# Minibinder mutations against a DUF3077 domain-containing protein

The target was the DUF3077 domain-containing protein from Mesorhizobium sp. Root552.

Target sequence: MSPFASKDYLGEPIIINKGHQLCALLKVCERTLRALDNVGAGPYRDSVESALCNTMELAEDLAADLLSALETVQPREGAKS

Starting binder and first reference: SRSARSIRSLLRRLSRVLARIIERSDFDRDSLRSRGERLDEAADDPRKLLQAAMEILGSGGLPPSRARAVKVAFEALL

Modelled complex:
Amino acid sequence: MSPFASKDYLGEPIIINKGHQLCALLKVCERTLRALDNVGAGPYRDSVESALCNTMELAEDLAADLLSALETVQPREGAKS
Amino acid sequence: SRSARSIRSLLRRLSRVLARIIERSDFDRDSLRSRGERLDEAADDPRKLLQAAMEILGSGGLPPSRARAVKVAFEALL
């Protein structure tokens, strides 16, 4: 049930921080995509799109790290190492 | 542009991944949900959203080059 076992006093494990970071990145990207509809073609729009791509790469990295951490702590199909 | 479509598609996929992480992670689901709601409230105010996001990213030790990329993307909100 709890993939991280009971916490003694860890407070905020690294996986919690990555979850918050992923959530923040997705919100920023979603808001920026909405705003981008009002930005015409040009160097500014190109710069924003490039920054969005880089930000989404960071989001992918965070998601991969989170999924890997969940698999390591408590695998669903038994003791998968 | 086509970059925006690609980013939107990836955003949908990663949002589903986040939802699954929350479902599988039983340890602090309320904290992840609560902070998501704070970001949703801030999303109506671009300056508040930037502040909240940068605080969260900074607490995780985000490299400065990545932080700058987020800031540049956020500036389109202004």

All structures and binding effects here were computed rather than measured, and may be mistaken.

## 1. L11E

Leu11, in the binder's first helix, lay against target Leu26, Cys29, Glu30 and Met56. Relative to the reference, L11E was predicted to bind worse. No reliable pose emerged, but a carboxylate would probably suit neither the nonpolar patch nor nearby Glu30.

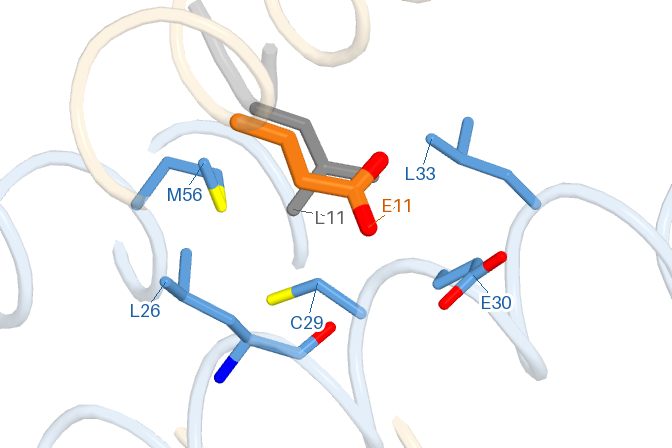
L11E, with the old side chain gray, the new one orange, and target Leu26, Cys29, Glu30, Leu33 and Met56 blue. Throughout, dashed lines are the polar contacts of just the one model drawn; the text counts only contacts that most of the models share.

## 2. A4T and R24N

In binder helix 1, Ala4 grazed target Leu33, Arg45 and Glu49, while Arg24 rested on target Leu70 and the like-charged Arg76. On this prediction, the pair left binding about the same. Thr4 packed against Leu33 and hydrogen-bonded to Glu49, and Asn24 kept only Leu70. Binder Ile21 lost Leu70, perhaps offsetting the new bond and reduced repulsion.

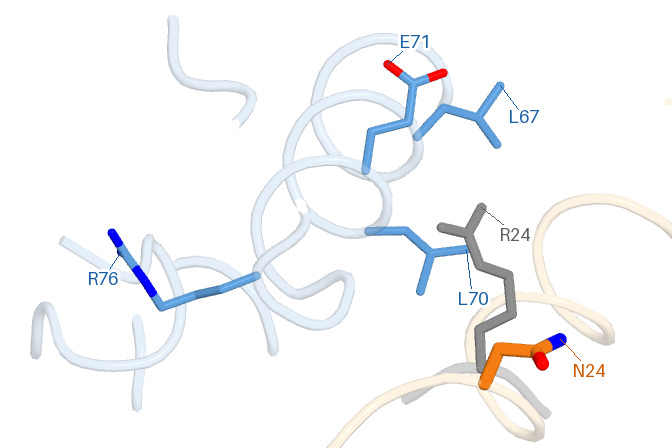
R24N beside target Leu67, Leu70, Glu71 and Arg76.

## 3. S15A

Ser15, in binder helix 1, only brushed target Leu26. S15A rendered the binder far less potent in the model. The complex could not be placed with confidence, and that faint contact did not explain so large a loss.

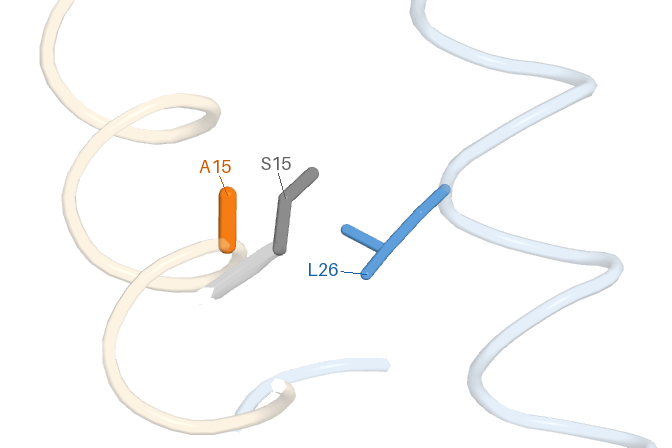
S15A beside target Leu26.

## 4. D40Q

Asp40, in binder helix 2, formed a salt bridge with target Lys27. As modelled, D40Q made the binder less sticky. Its pose was uncertain, though neutral glutamine presumably gave up a useful charge pairing.

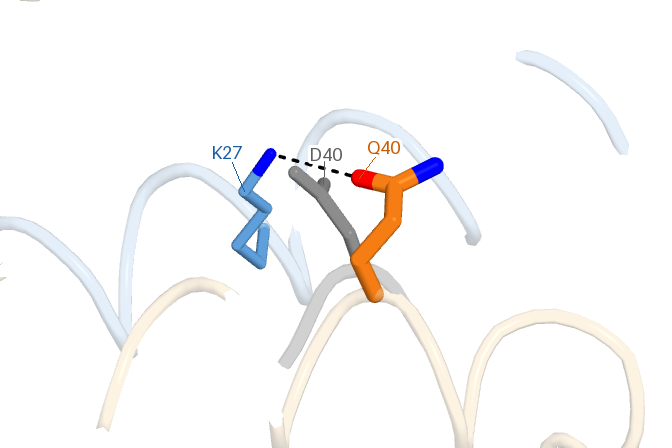
D40Q beside target Lys27.

## 5. L10F and F27M

Binder Leu10, in helix 1, touched target Met56 and Glu60, and Phe27, in the following loop, touched target Ile15 and Ile16. Relative to the reference, this design was predicted to bind far worse, and it had no dependable pose. Crowding at position 10 or the missing ring at 27 could have been responsible.

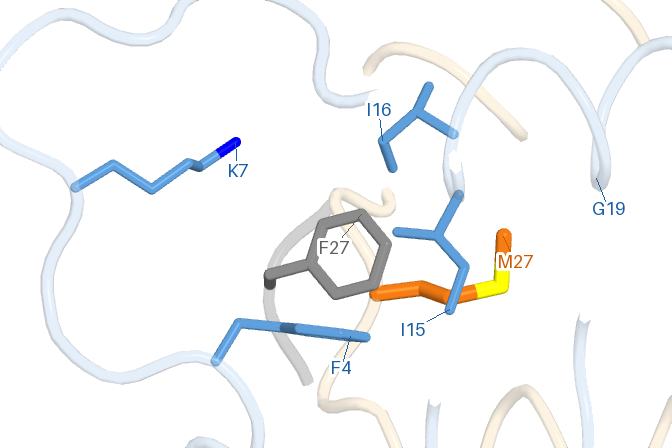
F27M laid onto the earlier design's pose, near target Phe4, Ile15 and Ile16.

## 6. S59R and A73V

Ser59, in binder helix 3, had no lasting target contact, and Ala73, in helix 4, sat against target Ala51. On this prediction, the pair made binding far stronger, and the design became the reference.

Arg59 formed salt bridges with target Asp8 and Glu12 and lay against target Leu10. Val73 contacted target Thr32, Ala51 and Leu52, with a backbone hydrogen bond to Thr32. Binder Arg66 also gained bonds to target Asn54 and Glu57. A long cation reaching an acidic loop and a branched side chain filling spare room could both have helped, but neither was tried alone.

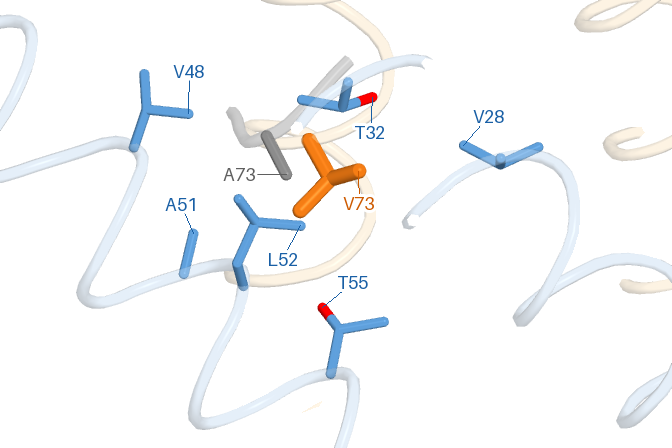
A73V among target Val28, Thr32, Val48, Ala51, Leu52 and Thr55.

## 7. A76Q

Ala76, in binder helix 4, rested on target Val48. A76Q lowered the binder's predicted potency. Gln76 merely skimmed target Tyr44, and bonds from binder Arg13 to target Glu60 and binder Arg66 to target Asn54 disappeared. A polar amide probably made a poor partner for Val48.

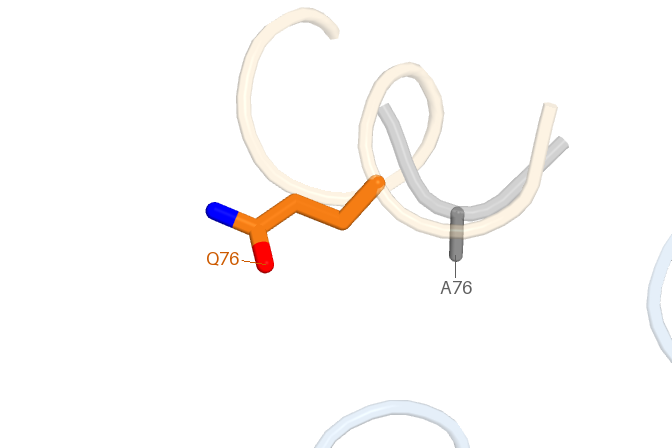
A76Q, with the old binder laid onto the new pose and no target residue close enough to draw.

## 8. A76F

The same binder alanine, next to target Val48, was changed to phenylalanine. As modelled, A76F left the binder about as sticky, and alanine stayed. The ring reached target Thr32, Ala35, Leu36, Val39, Tyr44 and Val48, but binder Val72 lost Val48 and binder Val73 lost its bond to Thr32. Nonpolar bulk seemed tolerated, at some cost to its neighbours.

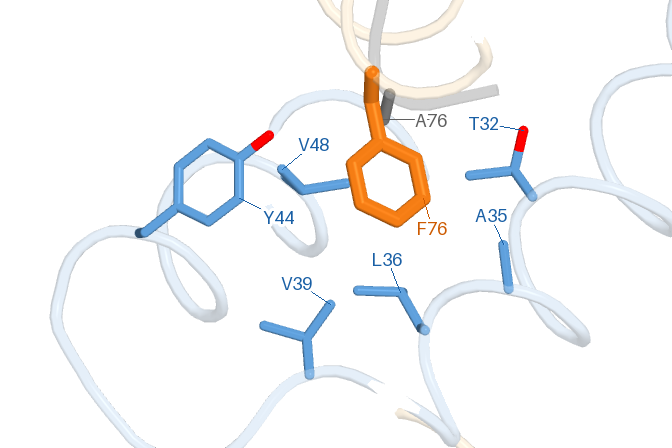
A76F among target Thr32, Ala35, Leu36, Val39, Tyr44 and Val48.

## 9. D26G and R35Y

Binder loop residue Asp26 lightly touched target Gln74, while Arg35, in helix 2, lay against target His20 and hydrogen-bonded to it. Relative to the reference, the pair was predicted to bind far worse. Gly26 held no regular contact, and Tyr35 touched His20 without the bond. That loss or a floppier loop may have mattered, as may the lost bond from binder Arg66 to target Asn54.

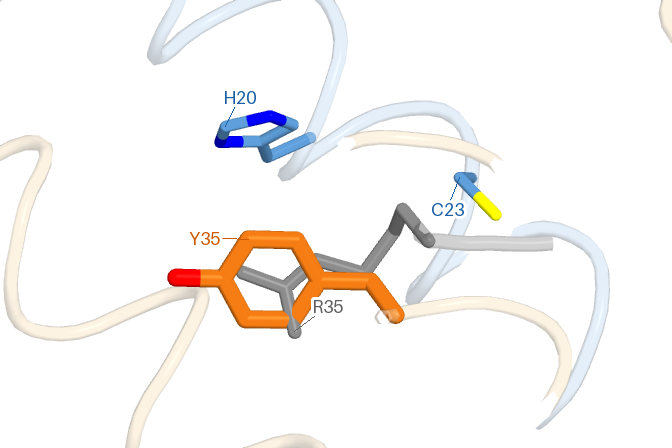
R35Y beside target His20 and Cys23.

## 10. L49G and L77H

Binder Leu49, in helix 3, contacted target Val28 and Arg31, and Leu77, in helix 4, also met Arg31. On this prediction, the mutations made binding far weaker, with no trustworthy pose. Glycine may have removed packing and loosened its helix, or histidine may have been too polar.

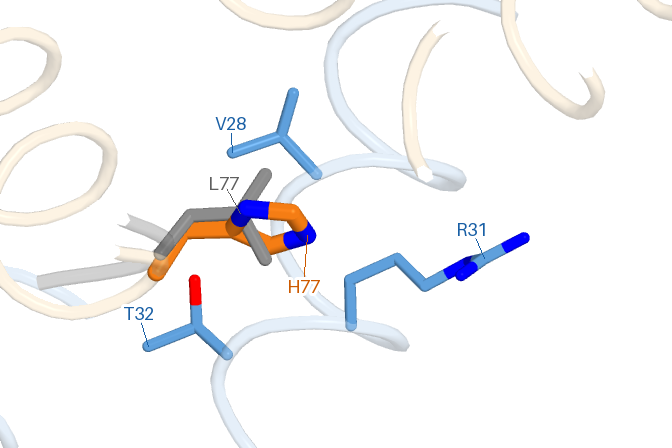
L77H beside target Val28, Arg31 and Thr32.

## 11. L39R and S65Q

Binder Leu39, in helix 2, covered target Cys23, Ala24 and Lys27, while Ser65, in helix 4, grazed target Asn54. The pair rendered the binder far less potent in the model. The pose was unresolved. A cation forced against Lys27 was a plausible cause, although S65Q could not be excluded.

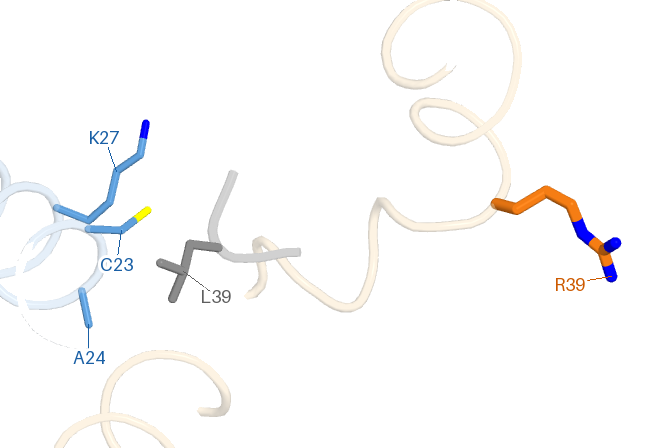
L39R laid onto the earlier design's pose, beside target Cys23, Ala24 and Lys27.

## 12. L50S

Leu50, in binder helix 3, made no consistent target contact. As modelled, L50S made the binder stickier, and this design became the reference. Ser50 had no steady partner either, but binder Asp44 gained a salt bridge with target Arg31. The benefit was probably indirect, perhaps through a shift in the binder's helices.

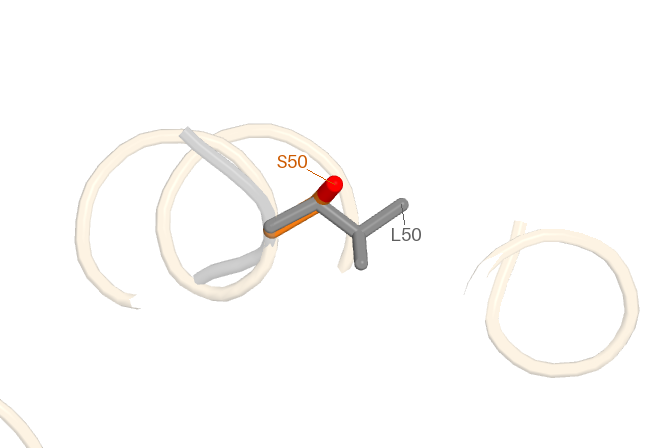
L50S, with no target residue near enough to draw.

## 13. L32M

Leu32, in binder helix 2, lay on target Gly19 and His20. Relative to the reference, L32M was predicted to bind about the same and was not kept. Methionine, similarly sized and nonpolar, held both contacts. Binder Arg35 gained a salt bridge to target Glu12 while binder Asp44 lost its bridge, possibly an even trade.

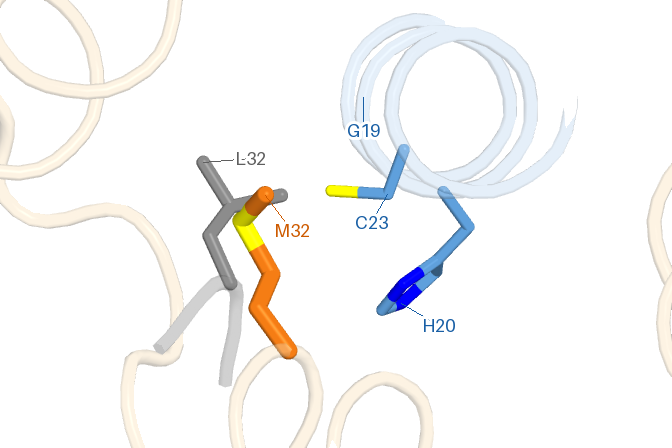
L32M beside target Gly19, His20 and Cys23.

## 14. D28A

Binder loop residue Asp28 sat against target Ile16. On this prediction, D28A made binding stronger, giving a new reference. Ala28 scarcely reached Ile16, but binder Arg24 and Asp26 gained backbone hydrogen bonds to target Gln74. Removing a charge beside a nonpolar side chain may have helped the loop settle.

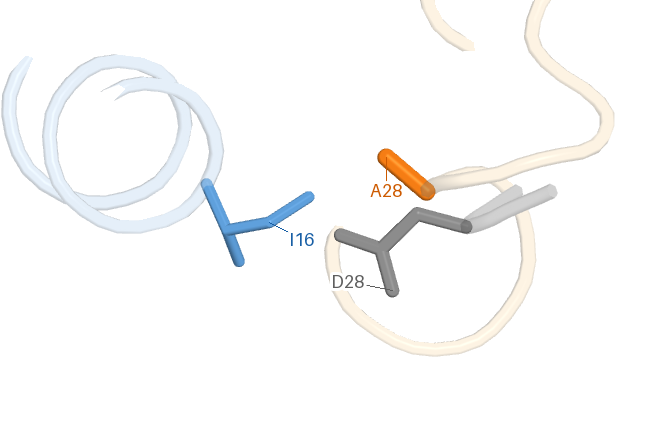
D28A beside target Ile16.

## 15. L18F

Leu18, in binder helix 1, contacted target Leu22, Cys23 and Leu26. L18F left predicted potency essentially unchanged, and leucine was retained. The ring met the same residues, suggesting that this patch accepted either hydrophobic shape.

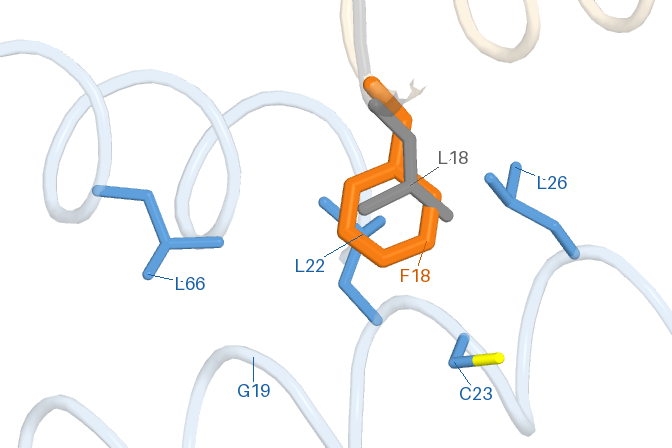
L18F among target Gly19, Leu22, Cys23, Leu26 and Leu66.

## 16. L57H

Leu57, in binder helix 3, leaned on target Gln21 and Leu25. As modelled, L57H made the binder less sticky. His57 kept both contacts and hydrogen-bonded to the Gln21 backbone, while binder Gly61 lost its own bond to Gln21. The polar ring probably suited Leu25 less well.

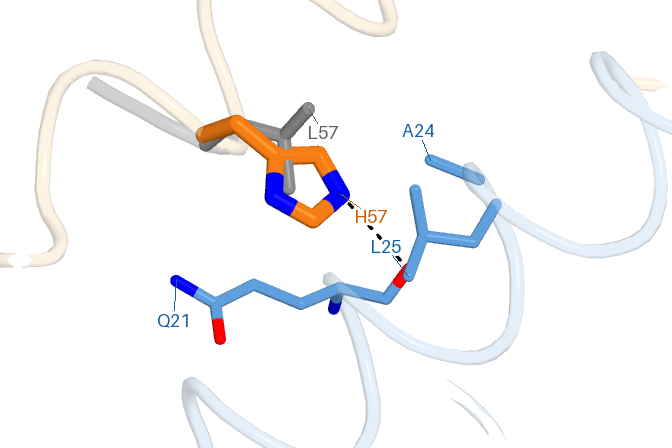
L57H beside target Gln21, Ala24 and Leu25.

## The final design

Design 14 was the best overall. It carried D28A, L50S, S59R and A73V, and was predicted to bind far better than the start.

Final sequence: SRSARSIRSLLRRLSRVLARIIERSDFARDSLRSRGERLDEAADDPRKLSQAAMEILGRGGLPPSRARAVKVVFEALL

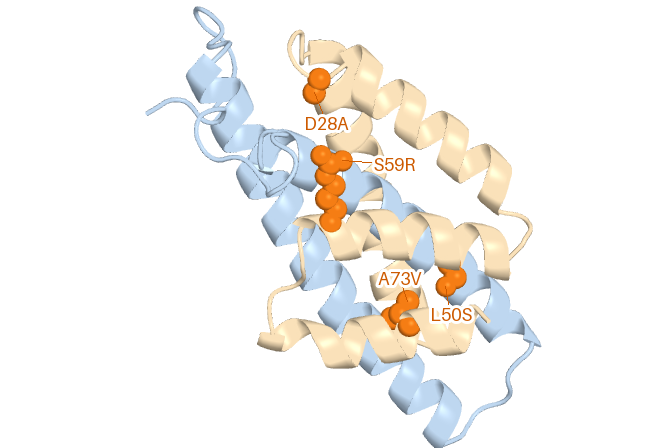
The final complex, with the target pale blue, the binder pale orange and the mutated side chains as orange spheres.

## What the predictions favored

The predictions favored nonpolar side chains against the target's helices. Binder Leu11 and Leu18 covered the patch around target Leu26, while binder Leu39, Leu49 and Leu57 lined the stretch from target Gln21 to Arg31. Binder Phe27 lay against target Phe4, Ile16, Leu70 and Val73.

Around this core, they favored opposite charges: binder Asp40 and Asp44 facing target Lys27 and Arg31, and binder Arg59 and Arg66 facing acidic patches. The largest predicted gain came from Arg59 and Val73 together. Alanine at binder position 28 and serine at 50 also helped, apparently indirectly.

Other hydrophobic residues at binder positions 18, 32 and 76 were tolerated without predicted gain. The models disfavored an acid at 11, alanine at 15, loss of the charge at 40, histidine at 57 and glutamine at 76. The paired mutations at 10 and 27, 26 and 35, 49 and 77, and 39 and 65 were strongly disfavored, though none of those losses could be assigned to one position.